# Fitting an antibody to Immunity protein 35

How can an antibody grip a surface that mixes greasy side chains, exposed backbone and scattered charges? Nonpolar groups need cover, while polar groups need partners to replace the water they lose. The target posing this problem is Immunity protein 35 of a polymorphic toxin system from Actinocorallia, possibly just one domain of it.

Target sequence: MSRLEYLEDLGRELAGLGVGARVVSGEVPVLRVENPGPPVLDEVVGCEFGPGGALWFFWVGAGVLLAPVGEVGAARERVALVLAMAEGAES

Starting antibody Fv: VH: EVQLLESGPELVRLGASVKVSCKASGYTFTDHPIYWVKQSHGKSLEWIGYIYPEDGYTSYNQKFKGKATLTVDKSSSTAFMHLNSLTSEDSAVYYCARRYDDGSYDTYLDYWGQGTSVTVSS VL: DIVMTQAAPSVPVTPGESVSISCRSSKSLEDSFGVTWLYWFLQRPGQSPQLLIYRVSKRYSGVPDRFSGSGSGTAFTLRISKVEAEDVGVYYCMQMLEPPFTFGGGTKLDVK

Backbone model:
């Protein structure tokens, strides 16, 4: 599968949780993630080679690894965790 | 059955070039990177680089940048390594290996070619 | 570059005995999720390397259970219990945490 296809898979998993996400095509594809509630948190997930030589989802801005691309459920859970923490901090 | 079949031994002159092939069979070629490894005189192993056939992405050991160029032909399920400007230090056995990759943490170099001997002569 | 060191260039062993082969890395091979990217290969005389162990301790399919891997951080061990004549060859550790991916210098198992 291509990097674009992996990001599309993650976007579909997030949509299943009610999390808005949009793949942005370009020379390097990314997934922009939105919080389903107000306010919207825009976070960018990328797809790059990392440990093991494997392809990983990662937070582009922070450079923090999320999961290998075949572990899409783990990536979804970790994105959801971050969004939940951001909502809590807004109180 | 997964197999990697490398091209035969090469005897080449100083300053020449050589192209080693690695024909893959028994699996979906574009799903798994091909790694290249150098072994001088049955001693240390050195990683040269890898290529991801899906999109042609390459990663090189800095030591081999400018020396090695990795390519693939998807239609023939074949990976290639081109070595230029050969010196006696390039005389070695060169392996291709498949990195099994299903997107999980369990990834590994599980199938290796038989090795291609390159001998550089004056 | 992560340097992989196998201090013993060779180890003599008698069939039926057990042996341990050591490997050290110049930095931790653990990633931020606690996964450690250390591998073991056997190269029998005249053959290609073959995978034995991945991720420190996981045996590759078809590898006998007399082979076991252990370790963490920067220190790793391959143990071979009840060595057999077919175990002769050179054993390499390899790190795949980050490029350039690097091998140890090898430890030859000299089976009598």
């Amino acid at each position: 599968m291509s990097r674009l296809e992996y990001l599309e898979d993650l976007g579909r998993e997030l949509a299943g949780l009610g999390v808005g996400a949009r793949v942005v095509s370009g020379e390097v594809p990314v997934l922009r993630v939105e919080n389903p509630g107000p306010p919207v948190l825009d976070e960018v997930v990328g797809c790059e080679f990392g440990p093991g030589g494997a392809l990983w989802f990662f937070w582009v801005g922070a450079g923090v690894l999320l999961a290998p691309v075949g572990e899409v459920g783990a990536a979804r859970e970790r994105v959801a965790l971050v969004l939940a923490m951001a909502e809590g901090a807004e109180s | 059955e997964v197999q990697l079949l490398e091209s035969g031994p090469e005897l080449v002159r100083l300053g020449a070039s050589v192209k080693v092939s690695c024909k893959a069979s028994g699996y979906t070629f574009t799903d798994h990177p091909i790694y290249w490894v150098k072994q001088s005189h049955g001693k240390s192993l050195e990683w040269i680089g890898y290529i991801y056939p899906e999109d042609g992405y390459t990663s090189y050991n800095q030591k081999f940048k400018g020396k090695a160029t990795l390519t693939v032909d998807k239609s023939s399920s074949t990976a290639f390594m081109h070595l230029n400007s050969l010196t006696s230090e390039d005389s070695a056995v060169y392996y291709c290996a498949r990195r099994y990759d299903d997107g999980s943490y369990d990834t590994y170099l599980d199938y290796w070619g038989q090795g291609t001997s390159v001998t550089v002569s004056s | 570059d992560i340097v992989m060191t196998q201090a013993a260039p060779s180890v003599p062993v008698t069939p039926g005995e057990s042996v341990s082969i050591s490997c050290r890395s110049s930095k931790s091979l653990e990633d931020s999720f606690g996964v450690t990217w250390l591998y073991w290969f056997l190269q029998r005389p005249g053959q290609s390397p073959q995978l034995l162990i991945y991720r420190v301790s996981k045996r590759y399919s078809g590898v006998p259970d007399r082979f076991s891997g252990s370790g963490s951080g920067t220190a790793f061990t391959l143990r071979i219990s009840k060595v057999e004549a077919e175990d002769v060859g050179v054993y390499y550790c390899m790190q795949m945490l980050e490029p350039p991916f690097t091998f140890g210098g090898g430890t030859k198992l000299d089976v009598k």

Nothing here is measured: all structures and effects on binding are model predictions. Numbering runs sequentially along each chain, without an antibody numbering scheme. Antibody residues are marked heavy-chain or light-chain, and each variant is built on the best design so far, the incumbent.

## 1. Heavy-chain P33N

Does heavy-chain P33N weaken or strengthen the predicted grip? It strengthens it and is carried forward. In CDR-H1, proline makes no steady target contact, whereas asparagine packs against target F49. Covering more of that exposed strand residue plausibly explains the gain.

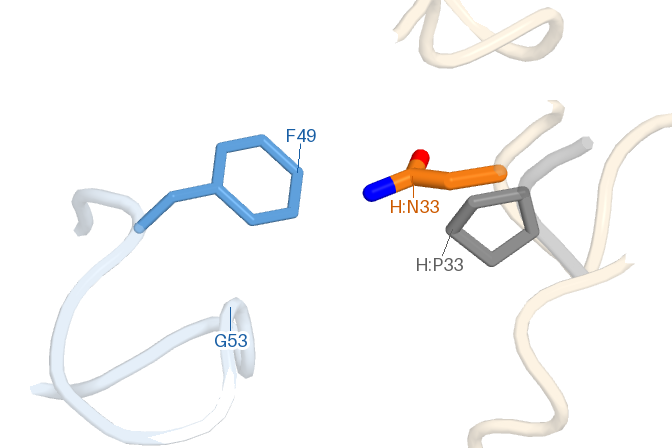
Heavy-chain P33N near target F49 and G53, with the old side chain gray, the new one orange and target residues blue. The close-ups each come from a single predicted structure, whose polar contacts are dashed; some don't hold up in repeat predictions, and the text doesn't count them.

## 2. Heavy-chain Y52F and Y105L

How does heavy-chain Y52F with Y105L rank against the incumbent in predicted binding? Above it, so both substitutions stay. In CDR-H2, phenylalanine still meets target F49 but lacks tyrosine's hydrogen bond to the target M1 backbone. In CDR-H3, leucine keeps target W56 and P68 and releases E71, while heavy-chain T107 gains target A54. Nonpolar side chains may suit these patches, but neither substitution can be credited separately.

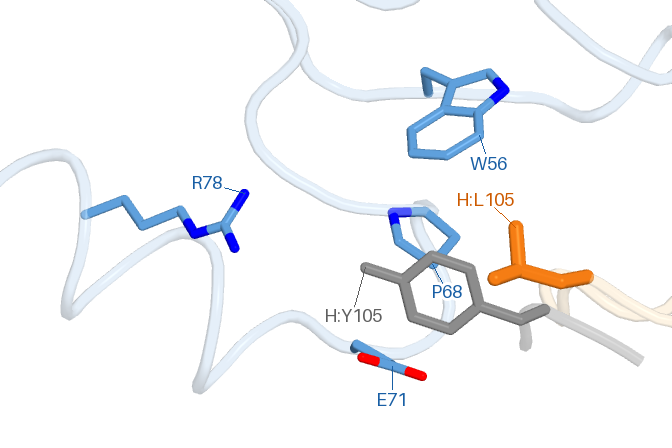
Heavy-chain Y105L beside target W56, P68 and E71.

## 3. Light-chain D31K

What does light-chain D31K do to predicted affinity? It lowers it, and aspartate stays. Lysine at this CDR-L1 position retains contact with target P51 and adds L65. The contacts do not explain the loss, though the reversed charge may matter.

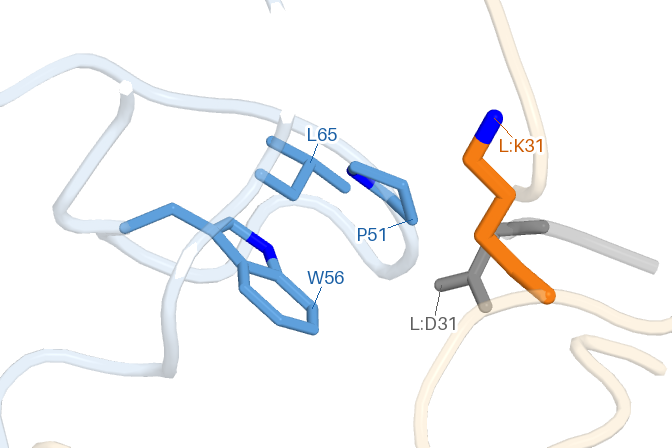
Light-chain D31K near target P51, W56 and L65.

## 4. Heavy-chain L105Y and light-chain S32Y

Is the modelled grip tighter or looser with heavy-chain L105Y and light-chain S32Y? Looser, so neither is kept. Heavy-chain Y105 regains target E71 alongside W56 and P68, but heavy-chain T107 loses target A54. In CDR-L1, serine's glancing touch on target L65 gives way to a tyrosine with no steady contact. Either substitution could be responsible.

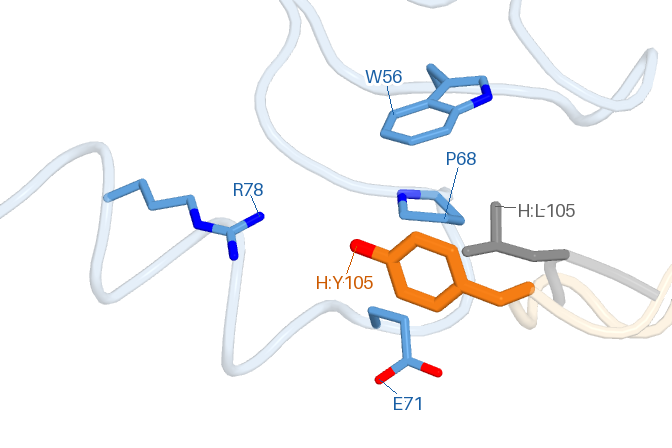
Heavy-chain L105Y beside target W56, P68 and E71.

## 5. Heavy-chain S104R

Where does heavy-chain S104R rank in predicted binding? Level with the incumbent, which stands. The CDR-H3 serine only brushes target A54; arginine lies against target G70 and E71 and forms a salt bridge with the latter. Lost hydration and side-chain freedom may cancel that attraction.

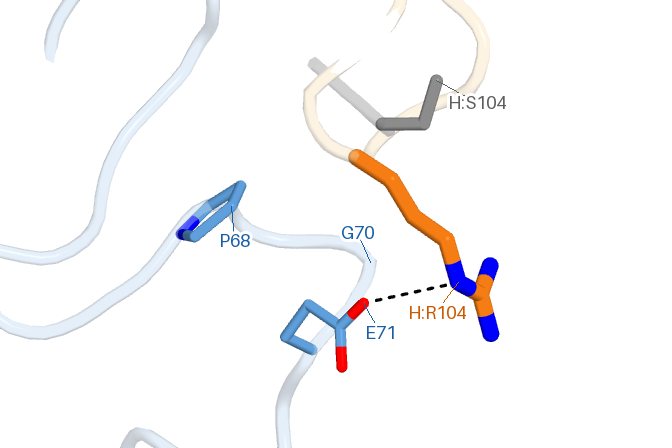
Heavy-chain S104R near target G70 and E71.

## 6. Heavy-chain L105Y and light-chain L97Y

How does predicted affinity respond to heavy-chain L105Y with light-chain L97Y? It falls, and both are dropped. Heavy-chain Y105 again adds target E71. In CDR-L3, leucine grazes target P51 and G52, tyrosine only P51, and light-chain D31 loses its own P51 contact. Two losing pairs now share heavy-chain L105Y, which casts suspicion without isolating it.

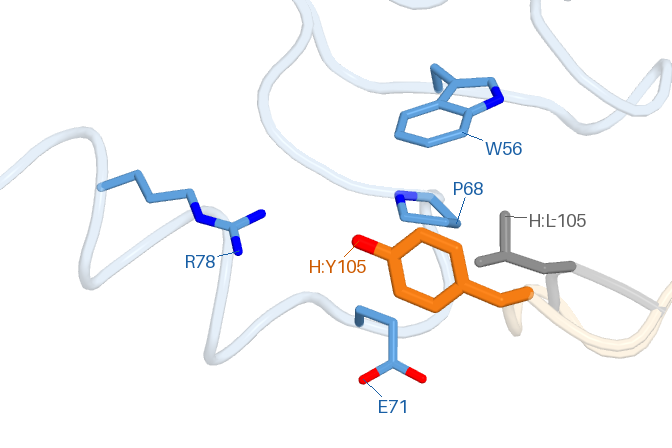
Heavy-chain L105Y with target W56, P68 and E71.

## 7. Light-chain F33V

Does light-chain F33V loosen or tighten the computed grip? Neither, and the incumbent remains. The CDR-L1 phenylalanine spans target W56, A67, P68 and R78; valine keeps only W56, and heavy-chain T107 loses target A54. A small nonpolar contact with W56 may be enough here.

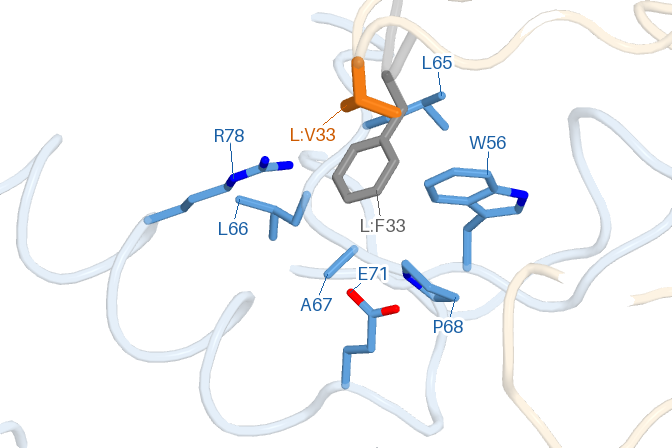
Light-chain F33V facing target W56, A67, P68 and R78.

## 8. Light-chain S32L

How does light-chain S32L compare with the incumbent in predicted binding? It ranks below and is discarded. Serine skims target L65, leucine finds no steady partner, and heavy-chain T107 again loses target A54. As with tyrosine, extra bulk buys no contact and may disturb the loop.

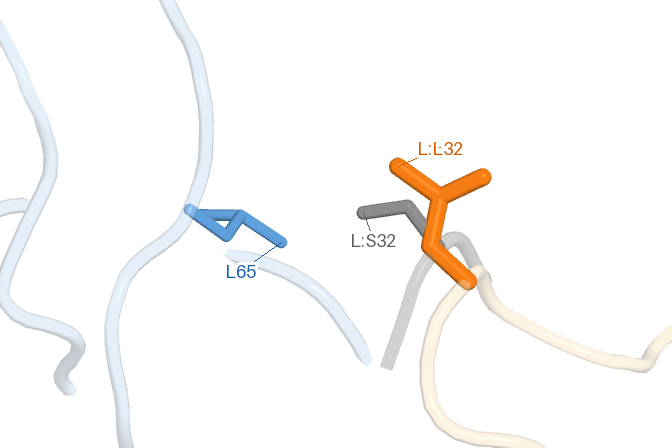
Light-chain S32L near target L65.

## 9. Heavy-chain R99N

What effect has heavy-chain R99N on predicted affinity? It raises it, giving a new incumbent. The CDR-H3 arginine packs against target G53 and hydrogen-bonds to its backbone; asparagine bonds to the G52 backbone instead. Heavy-chain D101 gains a hydrogen bond to the target L55 backbone, and light-chain D31 reaches target L65. A short, neutral side chain may let the loops settle better around this glycine-rich turn.

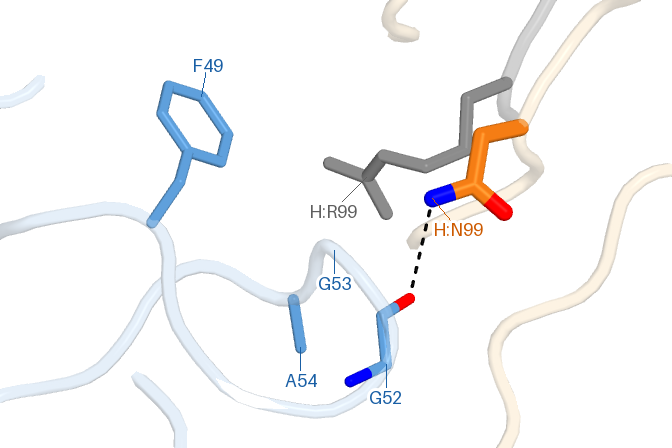
Heavy-chain R99N beside target G52 and G53.

## 10. Heavy-chain S104R

On this incumbent, does heavy-chain S104R strengthen or weaken the predicted grip? It leaves it essentially unchanged and is not adopted. Serine's faint contacts with target A54 and P68 give way to packing and a salt bridge with E71, again with no evident benefit.

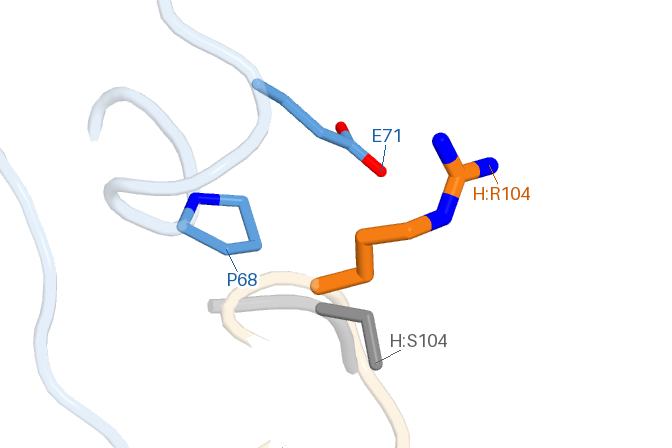
Heavy-chain S104R near target P68 and E71.

## 11. Heavy-chain G103P and light-chain F33D

Where does heavy-chain G103P with light-chain F33D stand in predicted binding? Far below the incumbent, which is retained. In CDR-H3, glycine's backbone hydrogen bond with target G70 becomes mere packing. Light-chain D33 forms a salt bridge with target R78 but abandons W56, L66, A67 and P68, while light-chain D31 loses target P51 and L65. Heavy-chain N99 gains a bond to the target G53 backbone. The new polar contacts apparently cannot repay the combined losses.

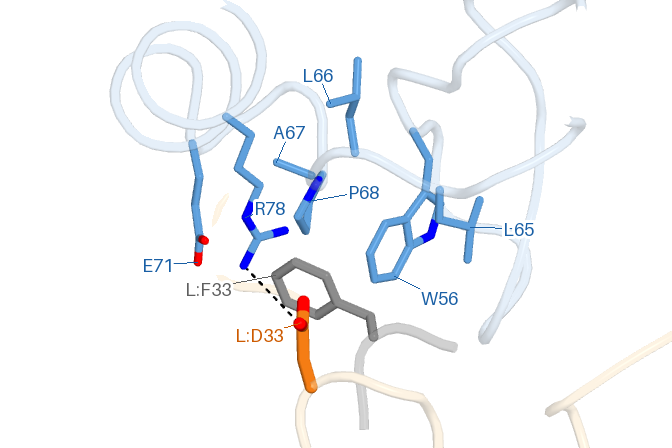
Light-chain F33D facing target W56, L66, A67, P68 and R78.

## 12. Heavy-chain F52S

What does heavy-chain F52S do to computed affinity? It lowers it, so phenylalanine stays. Serine still touches target F49, but presumably covers it less well than a ring does. Heavy-chain E54 now meets target M1 and lies near the like-charged E5, a possible further cost, while light-chain F33 gains target L65.

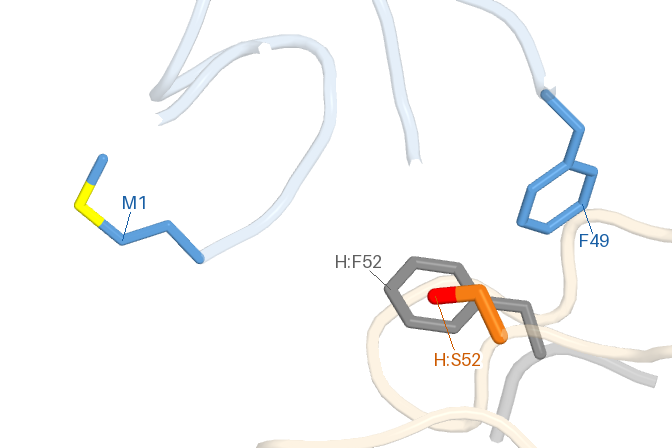
Heavy-chain F52S near target M1 and F49.

## 13. Heavy-chain D101P

Is the predicted grip weaker or stronger with heavy-chain D101P? Neither, so aspartate remains. It hydrogen-bonds to the target L55 backbone; proline does so through its own backbone and also packs against target F49 and A54. Preserving that link may matter more than the side chain at this CDR-H3 position.

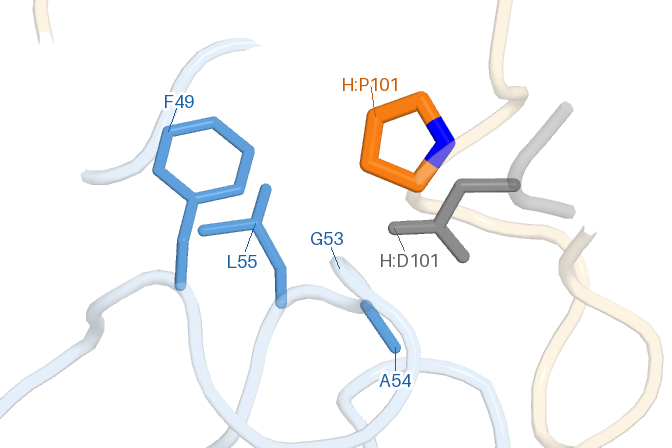
Heavy-chain D101P beside target F49, A54 and L55.

## 14. Heavy-chain G103P

How does heavy-chain G103P alone rank in predicted binding? Below the incumbent, so glycine stays. The backbone hydrogen bond with target G70 disappears, proline only grazes target P68 and G70, and light-chain F33 loses target L66. Proline's rigid ring and missing amide hydrogen are likely causes. The steeper fall in variant 11 suggests that light-chain F33D adds its own penalty.

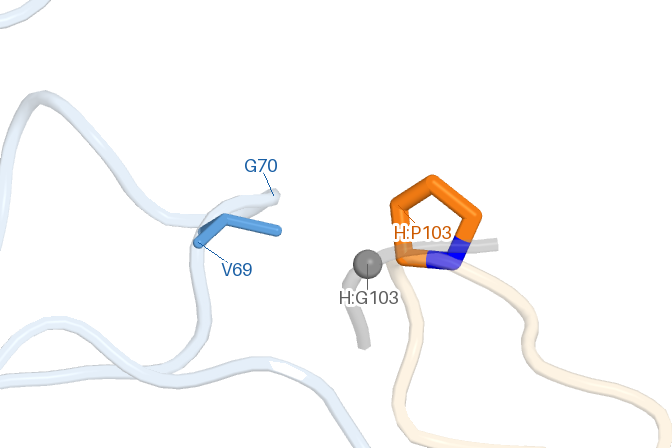
Heavy-chain G103P near target V69 and G70.

## 15. Heavy-chain S104R and light-chain E30V

What do heavy-chain S104R and light-chain E30V do to predicted affinity? Nothing meaningful, and neither is kept. Arginine trades serine's light touches for packing against target E71, this time without a salt bridge. Neither glutamate nor valine at the CDR-L1 position contacts the target steadily, although light-chain F33 picks up target L65.

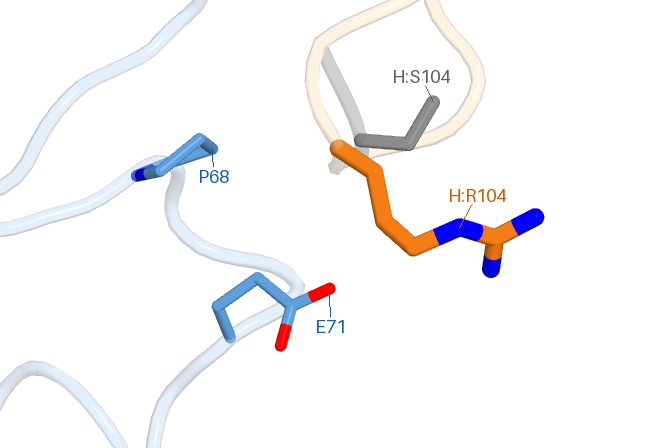
Heavy-chain S104R beside target P68 and E71.

## 16. Heavy-chain S104G and L105F

Does heavy-chain S104G with L105F tighten or loosen the modelled grip? It holds steady, and the incumbent stands. Glycine, like serine, only skims target A54 and P68, adding a faint touch on E71. Phenylalanine covers target W56 and P68 as leucine does, so a ring seems tolerable in this pairing. Light-chain D31 loses target L65, and light-chain F33 loses target P68.

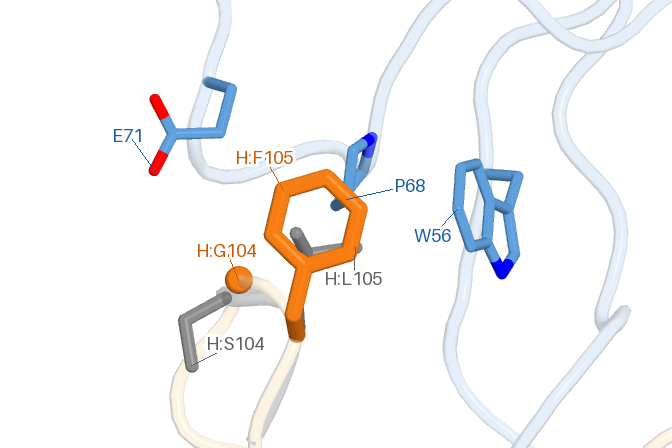
Heavy-chain L105F and S104G near target W56, P68 and E71.

## 17. Heavy-chain F52Y and Y57S

How does heavy-chain F52Y with Y57S rank in predicted binding? Level with the incumbent, so neither is adopted. Heavy-chain Y52 keeps target F49 and restores the hydrogen bond to the M1 backbone. Also in CDR-H2, heavy-chain S57 exchanges tyrosine's packing on target R3 and F49 for a hydrogen bond to R3. Gains and losses may offset each other.

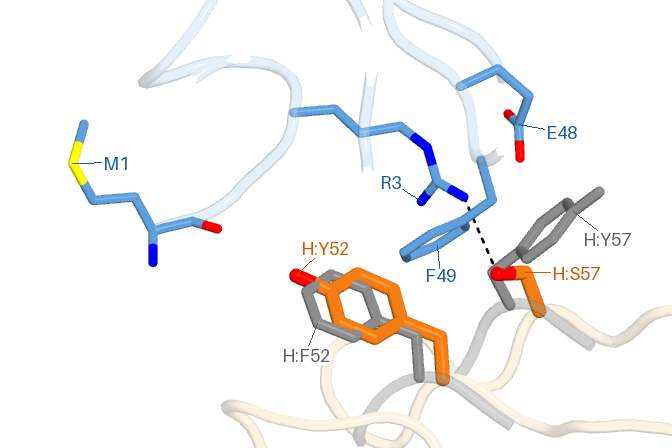
Heavy-chain F52Y and Y57S near target M1, R3 and F49.

## What this target wants

The best design is variant 9, carrying heavy-chain P33N, Y52F, R99N and Y105L. Its predicted binding is far better than the starting antibody's, with moderate confidence in the modelled interface.

Final sequence: VH: EVQLLESGPELVRLGASVKVSCKASGYTFTDHNIYWVKQSHGKSLEWIGYIFPEDGYTSYNQKFKGKATLTVDKSSSTAFMHLNSLTSEDSAVYYCARNYDDGSLDTYLDYWGQGTSVTVSS VL: DIVMTQAAPSVPVTPGESVSISCRSSKSLEDSFGVTWLYWFLQRPGQSPQLLIYRVSKRYSGVPDRFSGSGSGTAFTLRISKVEAEDVGVYYCMQMLEPPFTFGGGTKLDVK

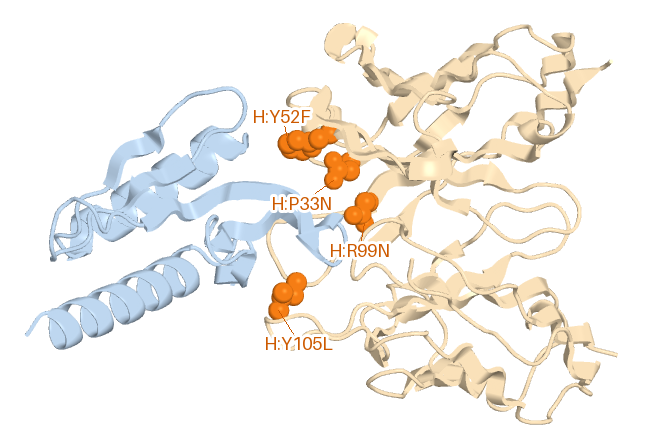
The whole final complex, with the target pale blue, the antibody pale orange and side chains that differ from the start as orange spheres.

The predictions favor surrounding target F49 with heavy-chain N33 and an aromatic ring at heavy-chain 52, accompanied by heavy-chain Y50 and Y57. Around target W56 and P68 they favor nonpolar cover: leucine or perhaps phenylalanine at heavy-chain 105, and phenylalanine or valine at light-chain 33.

They also favor bonding to exposed backbone, with a short, neutral heavy-chain N99 at target G52, heavy-chain 101 at L55, and heavy-chain G103 at G70. Light-chain W37 and M96 at the target P51–G52 turn, and the salt bridge from heavy-chain D55 to target R3, persist but are never varied.

The predictions argue against proline at heavy-chain 103, serine at heavy-chain 52, lysine at light-chain 31 and bulk at light-chain 32, and less certainly against tyrosine at heavy-chain 105 and aspartate at light-chain 33. No variant that adds a salt bridge to target E71 or R78 improves predicted binding.